Client: The target is an anti-sigma factor antagonist, with this sequence: MSFVQNPLSVEVTLPREDTALVTVGGYLDIDTATEFQHHLANQLHHGRRHFLLDLSAVPFMDSSGMNIVLRVYQETRELSGSVHVIAPTPAVRRVLDLTGVSLTVPVWADAEQALAQLDGRREPQVPAARQEPGARQEPEAGPGAEPGTGADD

The starting minibinder is: MSKEDEEEFLDDIYDLFKDLIDEDDLERGIFFLSAEELKEALRKFYPSYGNIGEAIQKLNKYVVLGINPDDEIYVKLNPEAVEYIKKR

The predicted pose of the binder on its target:
């Protein structure tokens, strides 16, 4: 028996000091939107400016969930940051495409592609890229997420 | 938004969807549309409300858009919107 309507889960790792990789599970709808917003607002409060929203474990999203993504997109733009959607399920991707949200918020197949985009933008604007010495694999994910590719760049 | 601006927006929503809503749909507060019908409706909203994000945010005051497991696109109207449209 599947648990189609699992509660929202959110795991956060920091591939860079100012960048949150937010791994989301469960539904992103009117019932979970406020909780989702609180998780993202907490990261903004702690100084994250770039968000990689891994939606690979999100089987459903309606426009209420999309609204939270767009709100954070607008807030991060005011801070010279960014929001990126990672690996949305086919159902979620269809909603993003049909509503045109994917034209505003870039969608990537994996976090490495989004991180490479961020590194490219920083390099033209900043003299030197800041990278952690001795980069390691992402921490073990909580339930619902397994890294298929390390964010080890 | 002023009250007059909100009523104009509800009128625009009605005009966009009136050919897709029958009386049963309005009584239930939910109706279905094709991807082409959705794209046409959003095209009308996009020039009027700035970027796509702003249009979706304003729509979300009165409507929720989603796709059900059968791959059908739906629009749910909140009770305020249903009441307004019924008076038309």

Consultant: All structures and binding effects here, however plausible, are computed rather than measured.

Client: Should the binder edit I67L go into the affinity-maturation round?

Consultant: No, it is predicted to undermine binding. I67, on the binder's second strand, rests against the target's R94, V95 and L98. Leucine keeps only R94, although binder N60 gains a hydrogen bond to the backbone of target S64. The two side chains are equal in size, so isoleucine's branch near the backbone probably fits this patch better.

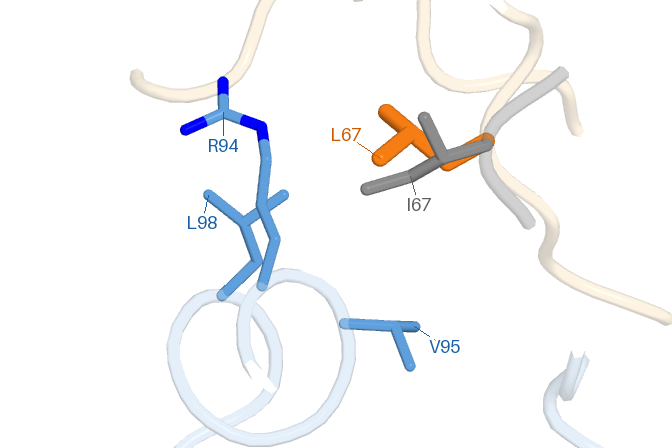
I67L beside target R94, V95 and L98, with the old side chain in gray, the new one in orange and target residues in blue. Only one of the repeated predictions is pictured each time, with dashes for its possible hydrogen bonds; a bond that most other predictions lack is treated as absent in the text.

Client: Would N60K with D71H tighten or loosen the grip on the target?

Consultant: Loosen it greatly, the predictions say. N60, in the binder's fourth helix, hydrogen-bonds to the side chain and backbone of target S63. D71, on the third strand, forms a salt bridge with target R94. The variant has no reliable bound arrangement. Losing either polar pairing could explain that, and the two edits cannot be separated.

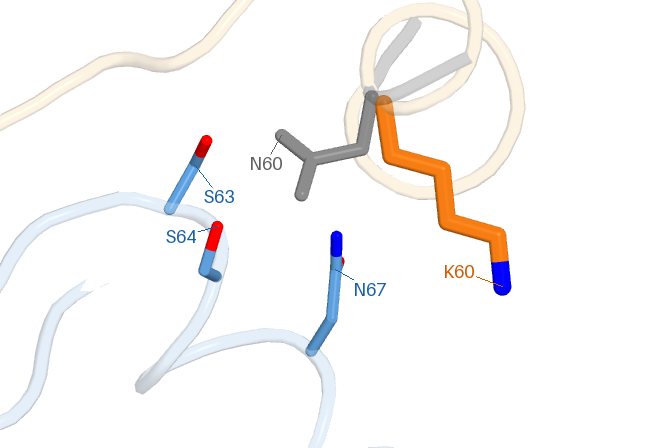
N60K near target S63, S64 and N67.

Client: Does the variant with Q57L and V64T hold onto the target as well as before?

Consultant: No, it is expected to hold on less well. Q57, in the fourth helix, hydrogen-bonds to target N67 and Q74, while leucine merely lies against N67, L70 and R71. On the second strand, threonine touches target D62 just as valine does. The lost hydrogen bonds are a possible cause, but this pair doesn't isolate it. The starting design remains the best design so far.

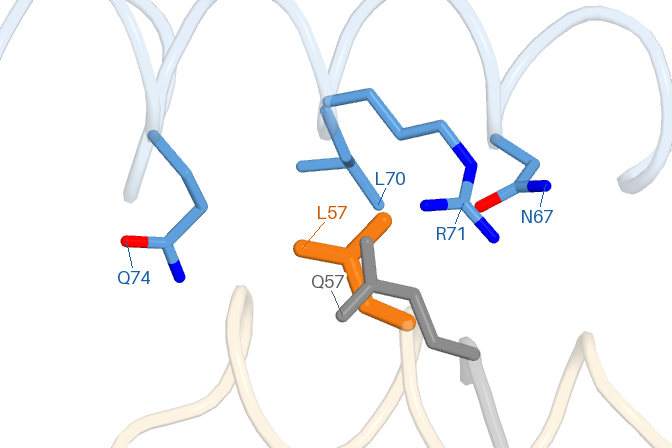
Q57L with target N67, L70, R71 and Q74.

Client: Should E54D and K61E go into the maturation round?

Consultant: Yes, together they are predicted to boost binding. Both sit in the fourth helix, where neither original residue has a lasting contact with the target. D54 only grazes target Q74, and E61 stays clear. Elsewhere, binder I52 gains target V101 and binder I56 gains target N67. The helix may settle differently, though the contacts don't show which edit is responsible. Both are carried forward in the best design so far.

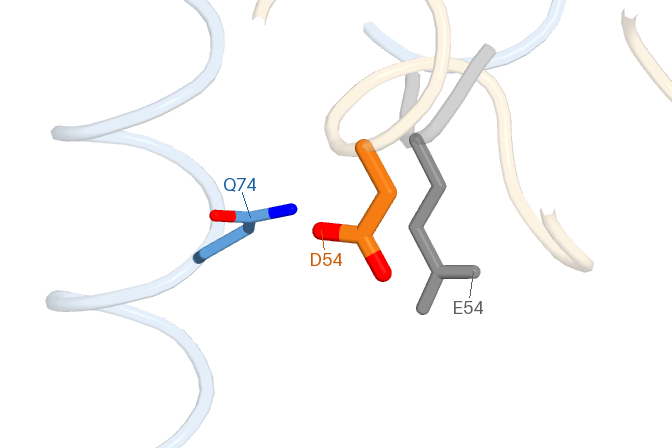
E54D near target Q74.

Client: On that background, would Q57L alone tighten or loosen the grip?

Consultant: Loosen it, by a large predicted margin. Here Q57 only brushes target N67 and R71, whereas leucine presses against N67, L70, R71 and Q74. Binder D54 gains a hydrogen bond to target Q74 and binder I67 picks up target L98, but binder I56 loses target N67. Perhaps this largely polar patch dislikes an oily neighbor, even one that covers more of it.

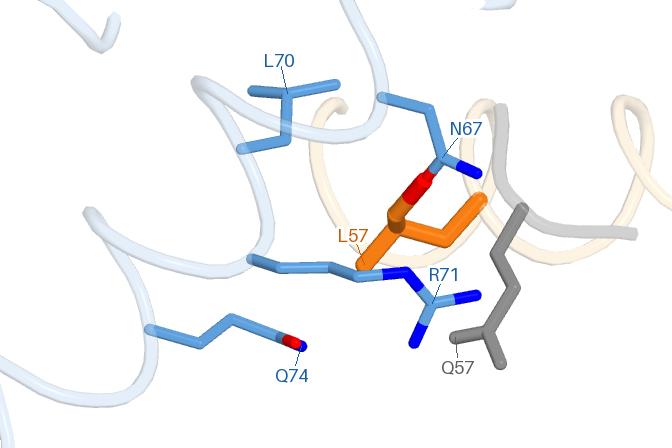
Q57L against target N67, L70, R71 and Q74.

Client: Does the variant with I52V and V64T hold on as well as the best design so far?

Consultant: Yes, about as well, according to the predictions. I52, in the fourth helix, nestles against target G100, V101 and T104, and the shorter valine just skims L70, V101 and T104. T64 keeps the contact with target D62. Both edits preserve a branch near the backbone, which may be why the pair is tolerated. Neither is carried forward.

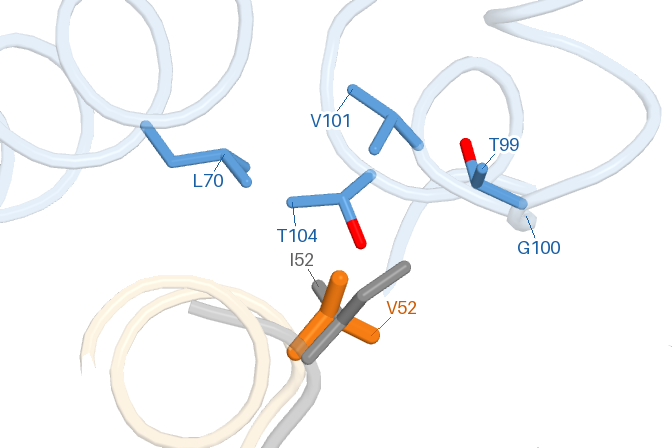
I52V with target L70, G100, V101 and T104.

Client: Should V64F go into the maturation round?

Consultant: No, it is expected to undermine binding severely. V64 sits against target D62, and with phenylalanine there the complex cannot be placed with confidence. Since threonine keeps that contact, I infer that the site has room for a compact side chain but little for a ring.

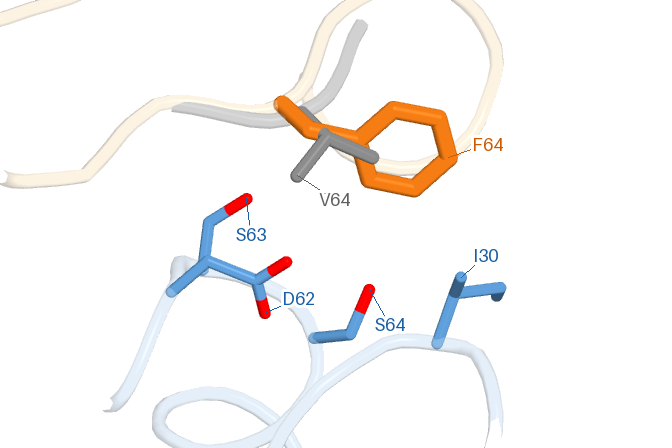
V64F near target I30, D62, S63 and S64.

Client: Would G53L tighten or loosen the grip?

Consultant: The prediction is a looser grip. G53, in the fourth helix, makes only glancing contact with target N67, L70 and Q74. Leucine reaches L70, Y73 and T104, which looks attractive, so the contacts alone don't explain the loss. Possibly the lack of a side chain lets the helix lie close to the target.

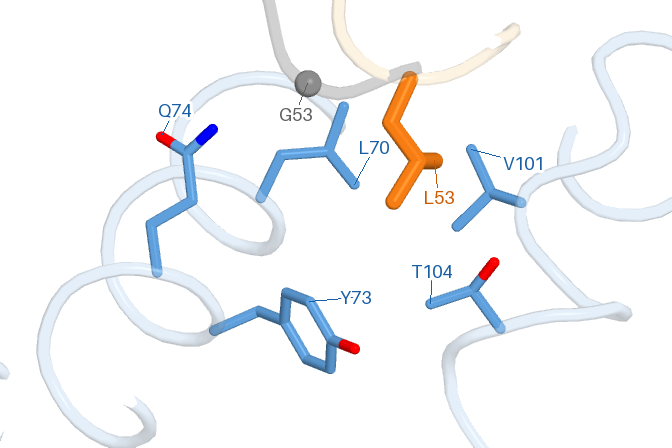
G53L with target L70, Y73, Q74 and T104.

Client: Does the I52Y variant hold on as well as the best design so far?

Consultant: No, its computed hold is weaker. Tyrosine keeps target G100 but trades V101 and T104 for T99 and L103. Binder Q57 gains hydrogen bonds to target N67 and Q74, yet binder Y46 loses its bond to the backbone of target T99, and binder I56 loses target N67. The large ring seems to shift the surrounding interface.

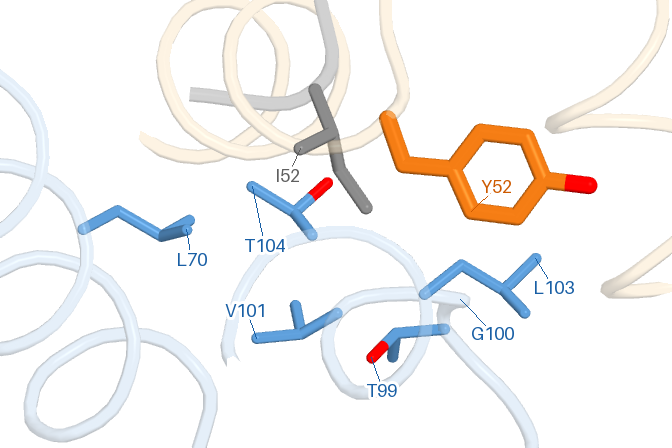
I52Y among target T99, G100, V101, L103 and T104.

Client: Should I52L go into the maturation round?

Consultant: No, it is predicted to weaken binding. Leucine meets target L70 and V101 but gives up G100 and T104. Taken with the tyrosine and valine variants, this suggests that position 52 prefers a compact side chain branched near the backbone, and that being hydrophobic is not enough.

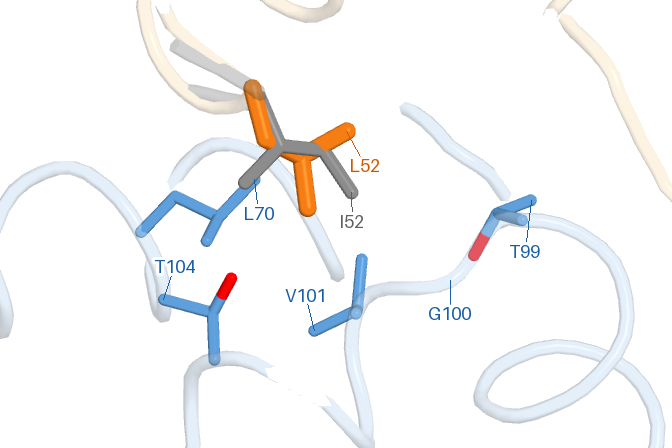
I52L with target L70, G100, V101 and T104.

Client: Would the binder edit Y74I tighten or loosen the grip?

Consultant: Loosen it sharply, as modelled. Y74, on the binder's third strand, leans on target F60, and the isoleucine variant has no dependable docked position. The contact between aromatic rings may matter, or the tyrosine may support the binder's own sheet.

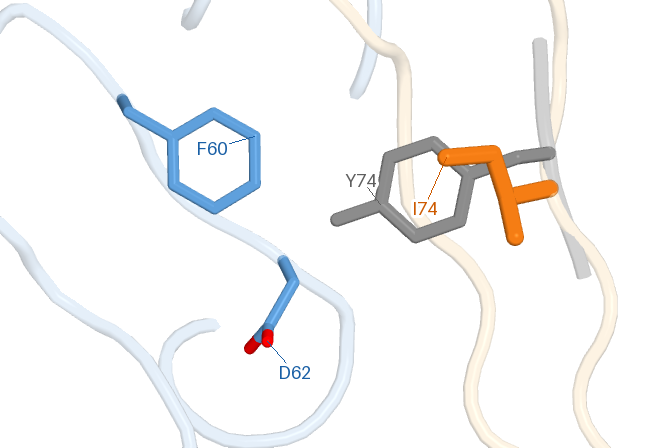
Y74I near target F60 and D62.

Client: Does the L65Y variant hold on as well as the best design so far?

Consultant: No, it is expected to hold on far less well. L65, on the second strand, hydrogen-bonds through its backbone to target S63. Tyrosine keeps that bonding and adds contact with target S63, M66 and T99. Binder I67 gains target L98, while binder I52 loses target V101. The contacts don't readily explain so large a drop, but the bulky ring may crowd the middle of the interface.

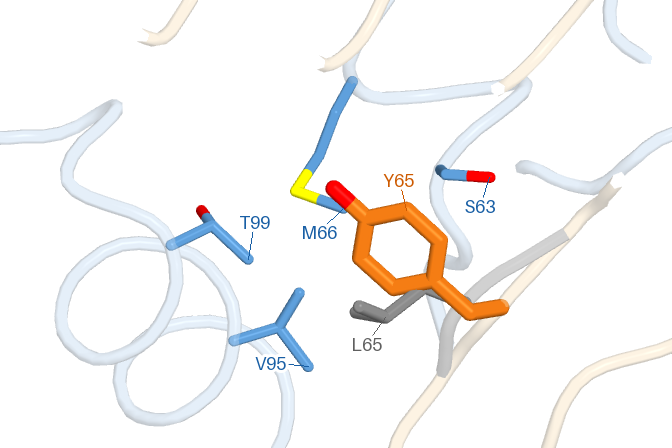
L65Y with target S63, M66, V95 and T99.

Client: Should I67K go into the maturation round?

Consultant: No, the predicted damage to binding is large. In the best design so far, I67 touches target R94 and V95, and lysine leaves no trustworthy bound structure. It would bring a positive charge beside an arginine and onto a hydrophobic patch. With leucine also faring worse, both shape and chemistry seem to count here.

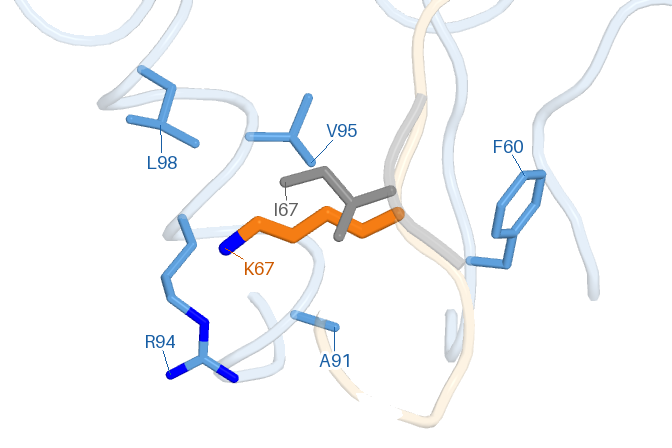
I67K near target R94, V95 and L98.

Client: Would Y46L tighten or loosen the grip?

Consultant: It is predicted to loosen it. Y46, in the binder's third helix, lies against target T99 and hydrogen-bonds to its backbone. Leucine is shorter, lacks the hydroxyl and makes no persistent contact. Binder Q57 gains contact with target N67, but that apparently doesn't compensate.

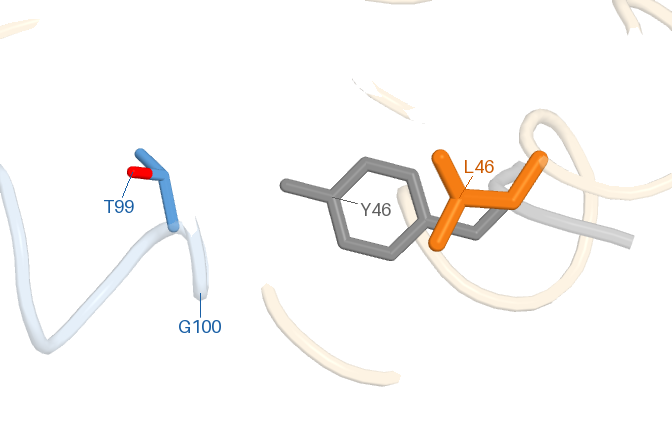
Y46L near target T99 and G100.

Client: Does the I73P variant hold on as well as the best design so far?

Consultant: Yes, and its modelled hold is even better. On the third strand, proline touches target L98 just as isoleucine does. The gains lie next door, where binder L65 settles against target S63 and binder I67 regains target L98. Proline restricts the backbone, so it may help position the neighboring strand. I73P joins the best design so far.

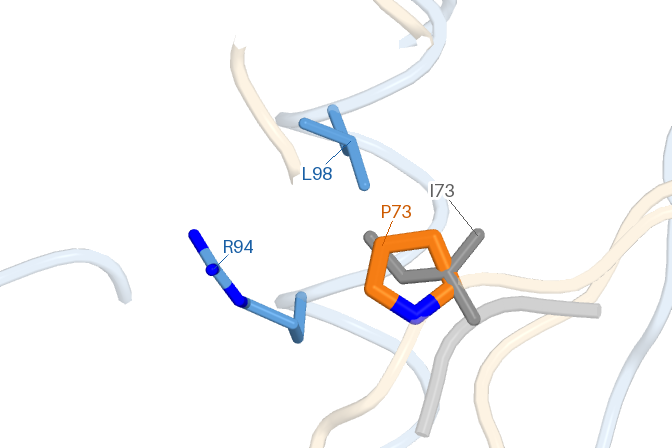
I73P beside target R94 and L98.

Client: Should N51F go into the maturation round?

Consultant: Yes, it is expected to boost binding. N51, in the loop before the fourth helix, hydrogen-bonds to target Q74. Phenylalanine gives up that bond and spreads over target L70, Y73 and Q74, while binder I52 gains contact with target T104. Covering this partly hydrophobic surface is probably worth more than a hydrogen bond that competes with water. N51F is carried forward too.

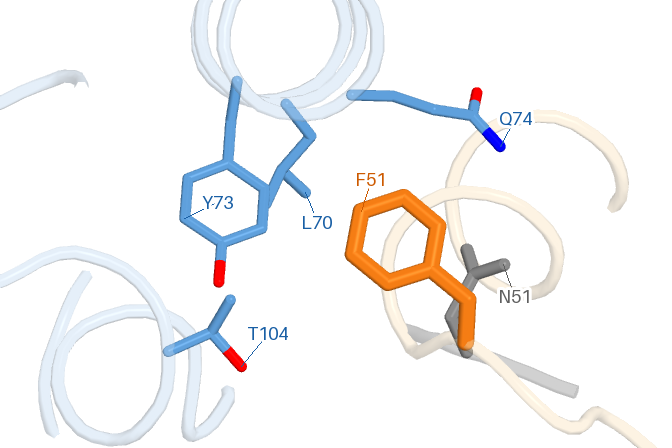
N51F with target L70, Y73, Q74 and T104.

Client: Would I56L with Q57L tighten or loosen the grip?

Consultant: Loosen it considerably, by the predictions. In the fourth helix, I56 touches target N67 and L70, but L56 keeps only L70. L57 adds target R71 to glutamine's contact with N67. Binder F51 trades target L70 for T104, and binder D54 gains a hydrogen bond to target Q74. Binder A35 and I52 lose target L98 and V101, respectively. Q57L fares badly alone on an earlier background, so I56L's share is uncertain.

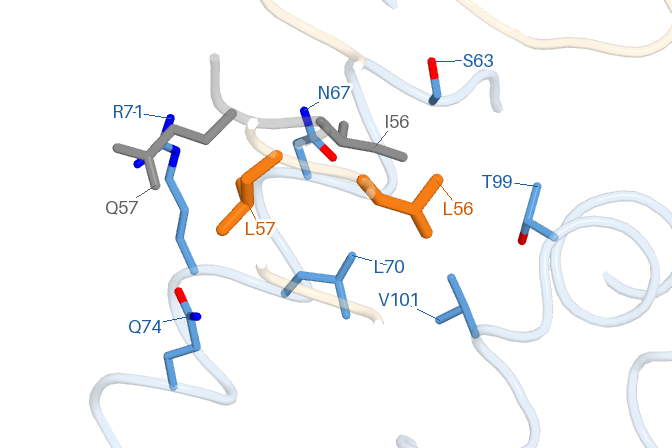
I56L and Q57L near target N67, L70, R71 and Q74.

Client: Which design is best overall?

Consultant: The one carrying N51F, E54D, K61E and I73P. It is predicted to bind far better than the start, with a confidently modelled interface. Its sequence is: MSKEDEEEFLDDIYDLFKDLIDEDDLERGIFFLSAEELKEALRKFYPSYGFIGDAIQKLNEYVVLGINPDDEPYVKLNPEAVEYIKKR

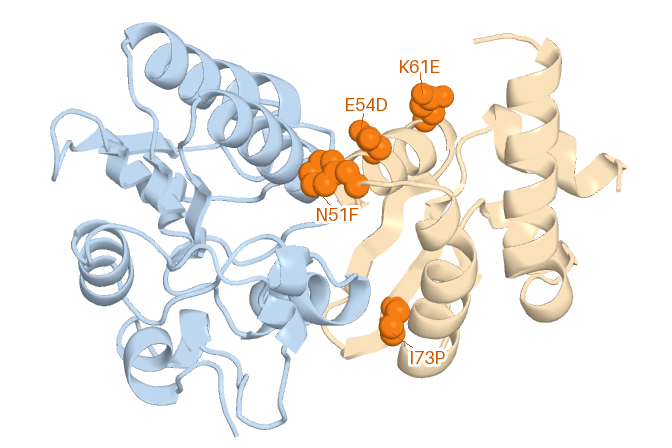
The final complex, with the target in pale blue, the binder in pale orange and side chains that differ from the start as orange spheres.

Client: What does this target want from a binder?

Consultant: The predictions favor well-fitted hydrophobic side chains around a polar anchor at target S63. That residue hydrogen-bonds to binder N60 and the backbone of binder L65. Next to it, target D62 suits a compact valine or threonine at binder position 64.

On one side, target L70, Y73 and Q74 favor an aromatic ring at binder position 51, and target V101 and T104 suit isoleucine at 52. Near target N67, the favored binder arrangement keeps G53, I56 and a polar Q57.

On the other side, target R94, V95 and L98 favor isoleucine at binder position 67, with binder D71 supplying a salt bridge to R94. Binder A35 and K39 also cover target L98, while binder L42 and Y46 meet target T99, the tyrosine bonding to its backbone. The predictions also favor proline at binder position 73, tyrosine at 74, and D54 with E61 as a pair, perhaps partly through indirect effects.

They argue against rings at binder positions 52, 64 and 65, leucine at 46, 52, 53, 57 and 67, lysine at 67, and replacing N60 and D71 together. Several variants add contacts and still lose predicted affinity, so how a side chain fits seems to matter more than how much it touches.